Side-chain replacements in a minibinder against an mRNA interferase

The target was an mRNA interferase from Cyanobacteriota: MTNPKRGEIWLVQLDPTRRQEIQKTRPGIVISSDIFTSIPMRMIIPVATWQPKFQNRPFMIPIPRTDQNGLDSDSAGNVLQVRSITTERFVRCLGKVSADVMQELLTGLIVCVDYNPEIK

The starting design was an 80-residue minibinder: GKLSNLEQFEKSAEEVKEAVRKAGPEASKPENQQKLALALRKAFAEFGKKARAEGNEEEASEIDLEFVKQYPEIMKLARQ

Structure prediction before any mutation:
């Protein structure tokens, strides 16, 4: 059984349509805690090829290509597109992001959900 | 003295708060709030990454905690 773990980057099937003839896959970064790996779902952040316009978007986290992460090119994690997907949509593991990138993704989440611990 | 990575991050966060105070009502506009969030996130990336590259995992964790503290304070200030 496919068992994606936190920090791994996988090719995943996002938004398959009824008319999809060719398997459309994108890289996605698993951010969900491994304490839930018995459940067949993962929270992922989709990855897009880097574009210069992303540098001004607080929800676009740079992910430079490395041998360890298996990306083909410099990329970005789009935190605003975080989603839950079934483990059945995970095709192939590409590698793993660094601890630094994971923490940057988490700061992106804090921004995207407007975290505020002060409640009155 | 030479500032640590944590002290540099804290200084950057204070500069963002000062920018909020100087901007007054303009700070509450969504596009300006995005610029404030971006500024703090970039400072986090710079000094957190530098702390880890230097092998200072404890300092990197302190910078993580400082981001969690500073972000909501900045946004609350911007919205007042």
């Amino acid at each position: 059984m496919t068992n994606p773990k936190r920090g791994e980057i996988w090719l995943v099937q996002l938004d398959p349509t009824r008319r999809q003839e060719i398997q459309k896959t994108r890289p996605g970064i698993v951010i969900s805690s491994d304490i839930f790996t018995s459940i067949p779902m993962r929270m992922i952040i989709p990855v897009a090829t880097w574009q210069p316009k992303f540098q001004n978007r607080p929800f676009m986290i740079p992910i430079p290509r490395t041998d360890q992460n298996g990306l083909d090119s410099d990329s970005a994690g789009n935190v605003l597109q975080v989603r839950s997907i079934t483990t059945e949509r995970f095709v192939r593991c590409l590698g793993k992001v660094s601890a630094d990138v994971m923490q940057e993704l988490l700061t992106g989440l804090i921004v995207c959900v407007d975290y505020n611990p002060e409640i009155k | 003295g030479k500032l640590s990575n944590l002290e540099q991050f804290e200084k950057s966060a204070e500069e963002v708060k000062e920018a909020v105070r100087k901007a007054g009502p303009e700070a509450s506009k969504p596009e300006n709030q995005q610029k404030l969030a971006l500024a703090l996130r970039k400072a986090f990336a710079e000094f957190g990454k530098k702390a880890r590259a230097e092998g200072n995992e404890e300092e990197a964790s302190e910078i993580d905690l400082e981001f969690v503290k500073q972000y909501p304070e900045i946004m609350k200030l911007a919205r007042q």

The site centered on a target helix running from acidic Asp100 and Glu104 to nonpolar Ile110 and Val111, flanked by loops carrying Pro58 and Asp114 through Glu118. The binder covered it with its second and third helices. Nothing was measured at the bench: all structures and binding outcomes were computed. Each trial altered the binder in the current lead, the best design so far, and was judged against it.

Trial 1 made p.Asp64Asn in the third helix, where aspartate had hydrogen-bonded to target Gln103. Predicted affinity rose, and the replacement was kept. Asparagine preserved the bond, so the benefit may have come from shedding a negative charge near an acidic surface.

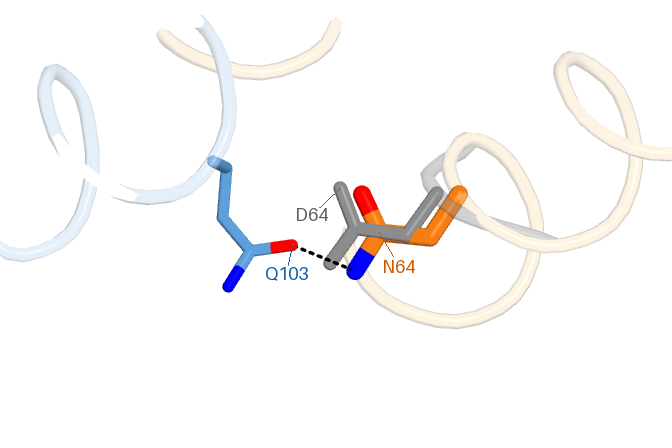
Replacement p.Asp64Asn beside target Gln103, with the old side chain gray, the new one orange and target residues blue. Only one of the repeated predictions is pictured each time, with dashes for its possible hydrogen bonds; the discussion ignores those that don't recur across predictions.

Trial 2 paired p.Arg41Val with p.Tyr71Trp. The second-helix arginine had hydrogen-bonded to the target's Pro58 backbone and touched Ile61; the third-helix tyrosine had rested on target Ile110 and Val111. The calculation strongly disfavored the pair, and no reliable pose emerged. Valine's side chain cannot hydrogen-bond and tryptophan may have been too bulky, but their effects were inseparable.

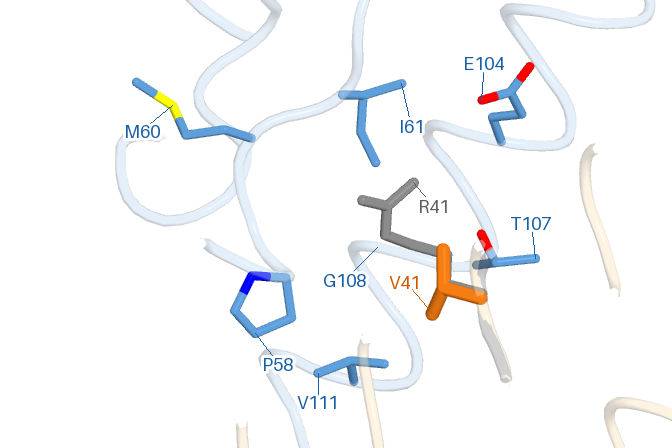
Replacement p.Arg41Val, overlaid on the earlier pose, near target Pro58, Met60 and Ile61.

Trial 3 combined p.Ala45Phe and p.Lys76His. The second-helix alanine had touched target Glu104; the third-helix lysine, initially paired with target Glu118, had no steady partner in the current lead. Predicted affinity fell sharply. Phenylalanine reached target Asp100 and Glu104, while histidine found no lasting contact. The ring may have screened those carboxylates from water without compensating their charge.

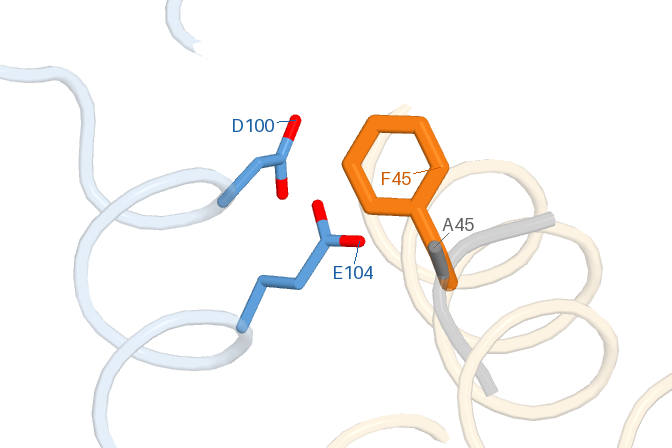
Replacement p.Ala45Phe with target Asp100 and Glu104.

Trial 4 introduced p.Phe67Ser and p.Lys76Tyr in the third helix. Phenylalanine had lain against target Thr107 and Ile110, while lysine lacked a steady contact. The variant was predicted to bind far more weakly and could not be placed reliably. Serine probably left that nonpolar patch uncovered, though the tyrosine may have contributed.

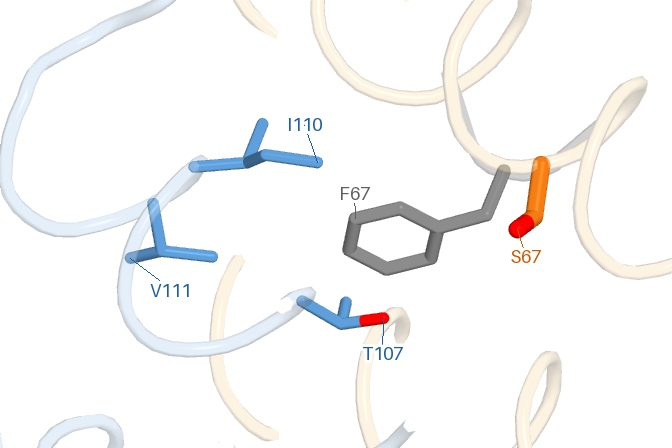
Replacement p.Phe67Ser with target Thr107, Ile110 and Val111.

Trial 5 made p.Val68Ile and p.Tyr71Phe in the same helix. Valine had touched target Tyr115 and Pro117, and tyrosine target Ile110 and Val111. The pair was predicted to improve binding and entered the current lead. Those contacts persisted, and phenylalanine also met target Asp114. Snugger nonpolar packing was plausible, but neither replacement could be credited alone.

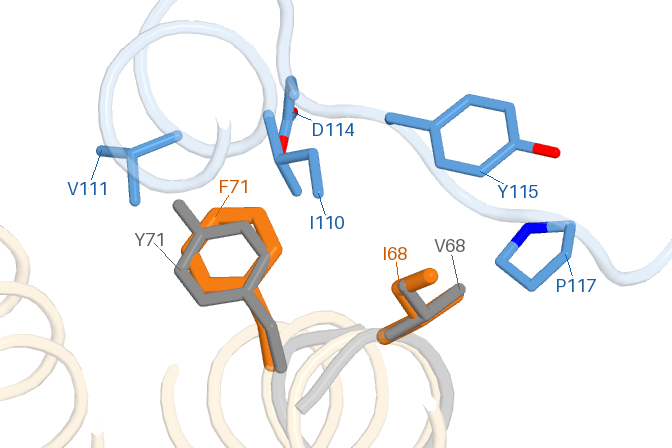
Replacements p.Val68Ile and p.Tyr71Phe with target Ile110, Val111, Asp114, Tyr115 and Pro117.

Trial 6 joined p.Asn64Gly to p.Phe67Asp. Asparagine had bonded to target Gln103, and phenylalanine had covered target Thr107 and Ile110. Together the replacements were predicted to destabilize the complex severely, leaving no dependable pose. Glycine may have loosened the helix, and aspartate probably suited the nonpolar patch poorly.

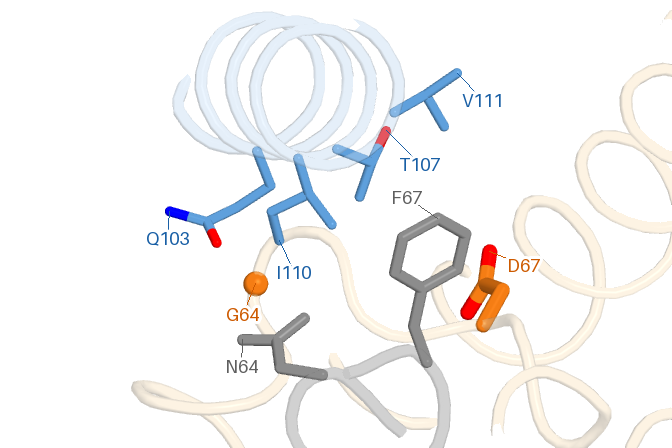
Replacements p.Asn64Gly and p.Phe67Asp, overlaid on the earlier pose, near target Gln103, Thr107 and Ile110.

Trial 7 tested p.Arg52Met with p.Phe67Met. The second-helix arginine had formed a salt bridge with target Asp100; phenylalanine had contacted target Thr107 and Ile110. Predicted affinity dropped steeply, and the binder's placement became uncertain. Methionine offers neither a charge nor a rigid ring, and either loss could have mattered.

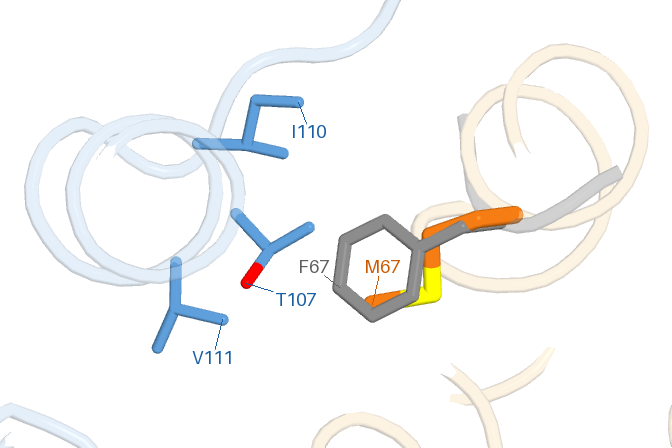
Replacement p.Phe67Met, overlaid on the earlier pose, near target Thr107, Ile110 and Val111.

Trial 8 made p.Phe71Val, where the ring had met target Ile110, Val111 and Asp114. This was predicted to impair binding greatly, with no trustworthy pose. Valine was probably too short to reach across that surface.

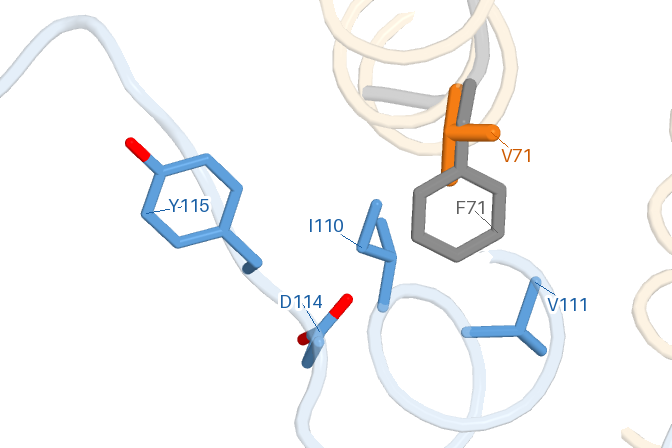
Replacement p.Phe71Val with target Ile110, Val111, Asp114 and Tyr115.

Trial 9 applied p.Phe67Ile to the ring over target Thr107 and Ile110. The calculation heavily disfavored it and gave no settled arrangement. Because isoleucine is also hydrophobic, this single replacement suggested that the ring's size and flat shape mattered too.

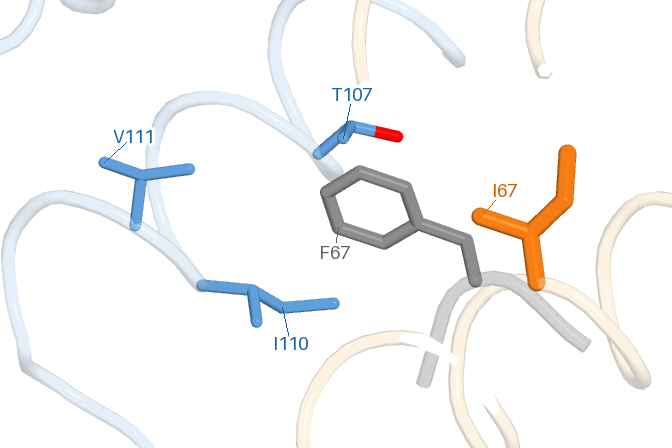
Replacement p.Phe67Ile with target Thr107, Ile110 and Val111.

Trial 10 combined p.Lys49Tyr and p.Arg52Lys in the second helix. Both old residues had touched target Asp100, arginine with a salt bridge. Much weaker binding was predicted. Both contacts and the bridge survived, so they did not explain the result; losing a positive charge beside the acidic patch was one possibility.

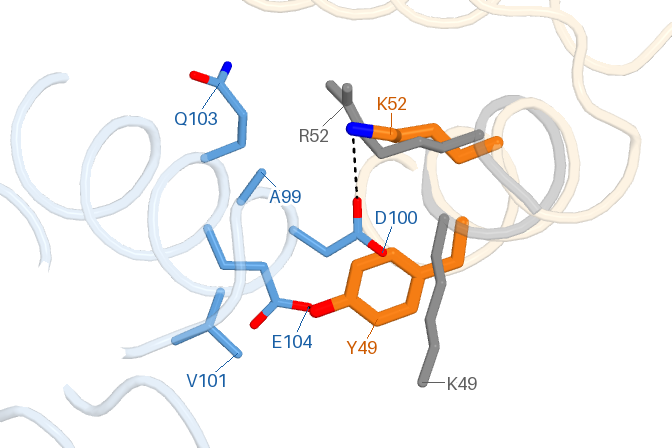
Replacements p.Lys49Tyr and p.Arg52Lys near target Ala99, Asp100 and Glu104.

Trial 11 tested p.Phe67Asp alone, at the contact with target Thr107 and Ile110. Predicted affinity plunged, and no reliable pose remained. Aspartate thus sufficed without trial 6's glycine, probably because it removed the ring and put charge against nonpolar surface.

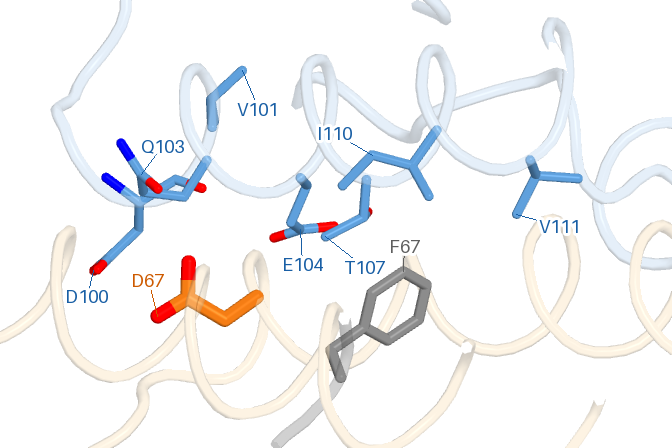
Replacement p.Phe67Asp, overlaid on the earlier pose, near target Glu104, Thr107 and Ile110.

Trial 12 paired p.Lys49Arg with p.Phe71Tyr. Lysine had touched target Asp100, and phenylalanine target Ile110, Val111 and Asp114. The variant was predicted to bind more tightly and became the current lead. Arginine kept the contact and added a salt bridge to target Glu104, while the restored tyrosine touched only target Ile110 and Val111. The new bridge was a likely contributor, although it was never tested alone.

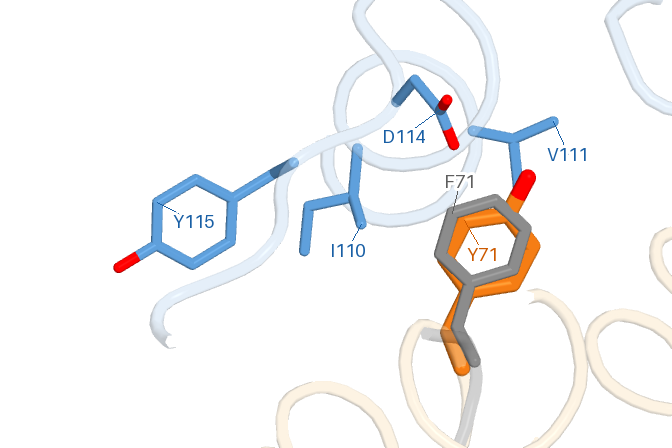
Replacement p.Phe71Tyr with target Ile110, Val111, Asp114 and Tyr115.

Trial 13 made p.Phe44Tyr and p.Arg49Lys in the second helix. Phenylalanine had rested on target Gln103, Glu104 and Thr107; arginine had touched target Asp100 and bridged to Glu104. The pair was predicted to impair binding. Both positions lost target Glu104 while keeping their other partners, and either loss might have been responsible.

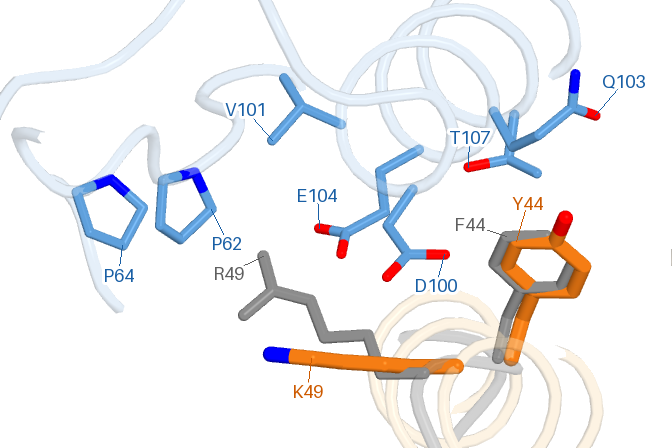
Replacements p.Phe44Tyr and p.Arg49Lys near target Asp100, Gln103, Glu104 and Thr107.

Trial 14 introduced p.Gln34Leu, where the second-helix glutamine had leaned on target Pro58. It was predicted to destabilize the complex substantially. Leucine touched the same proline, so the contacts offered no explanation.

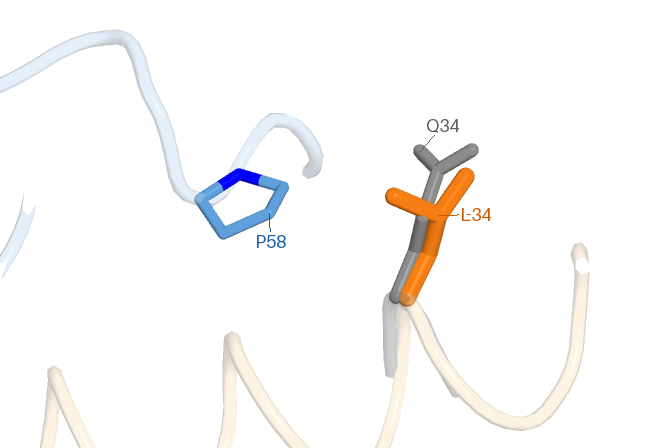
Replacement p.Gln34Leu with target Pro58.

Trial 15 combined p.Arg49Tyr and, in the third helix, p.Arg79Lys. These arginines had formed salt bridges with target Glu104 and Asp114, respectively. The calculation strongly disfavored the variant. The new tyrosine touched target Asp100 but lost the bridge, whereas lysine kept its own, and binder Tyr71 gained a hydrogen bond to target Asp114. As in trial 10, removing charge at position 49 was a plausible but unisolated cause.

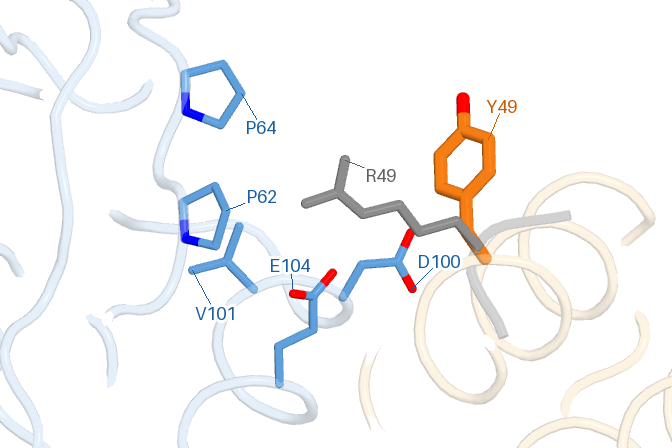
Replacement p.Arg49Tyr near target Asp100, Val101 and Glu104.

Trial 16 joined p.Phe67Glu to p.Tyr71Phe. Phenylalanine had covered target Thr107 and Ile110, and tyrosine target Ile110 and Val111. Predicted affinity fell a long way, and the binder had no clear placement. Glutamate was the likelier cause, since an earlier lead had accommodated phenylalanine at position 71.

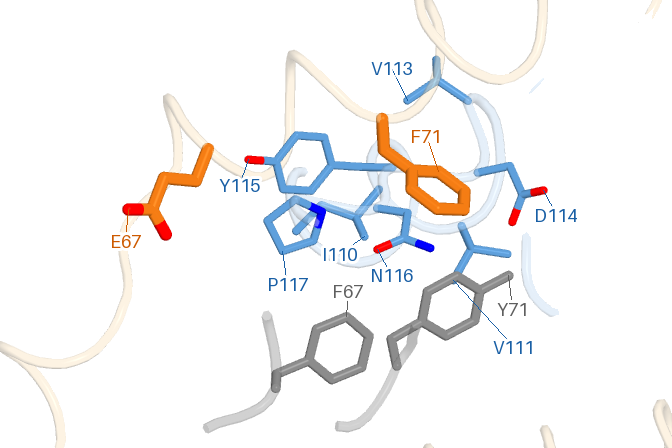
Replacements p.Phe67Glu and p.Tyr71Phe, overlaid on the earlier pose, near target Ile110, Val111 and Asp114.

The best design came from trial 12 and carried p.Lys49Arg, p.Asp64Asn and p.Val68Ile: GKLSNLEQFEKSAEEVKEAVRKAGPEASKPENQQKLALALRKAFAEFGRKARAEGNEEEASEINLEFIKQYPEIMKLARQ

It was predicted to bind far more tightly than the starting design, with a confidently modelled interface.

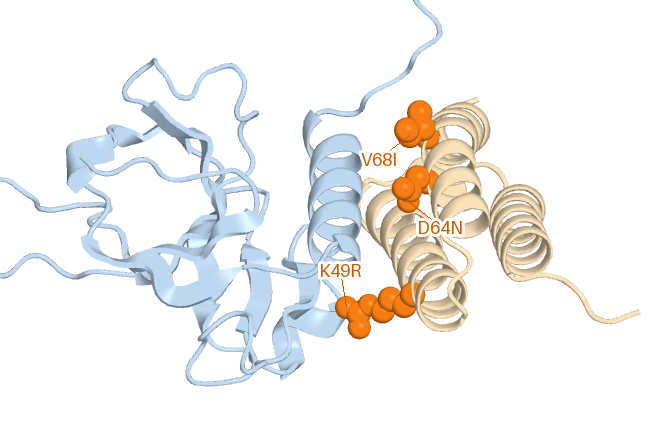
The final complex, with the target pale blue, the binder pale orange and side chains differing from the start as orange spheres.

Overall, the predictions favored aromatic rings over the target's nonpolar patch: phenylalanine at binder position 67, and tyrosine or phenylalanine at 71. Toward the acidic end of the target helix, they favored a binder with Arg49 and Arg52 for salt bridges, Phe44 for packing and neutral Asn64 for a hydrogen bond. Binder Gln34, Arg41, Ile68 and Arg79 engaged the flanking loops, though of these only Gln34 was tested alone. The predictions argued against acidic or branched aliphatic residues at binder position 67, valine at 71 and leucine at 34, and, from paired replacements only, against rings at 45 or 49 facing the target's carboxylates.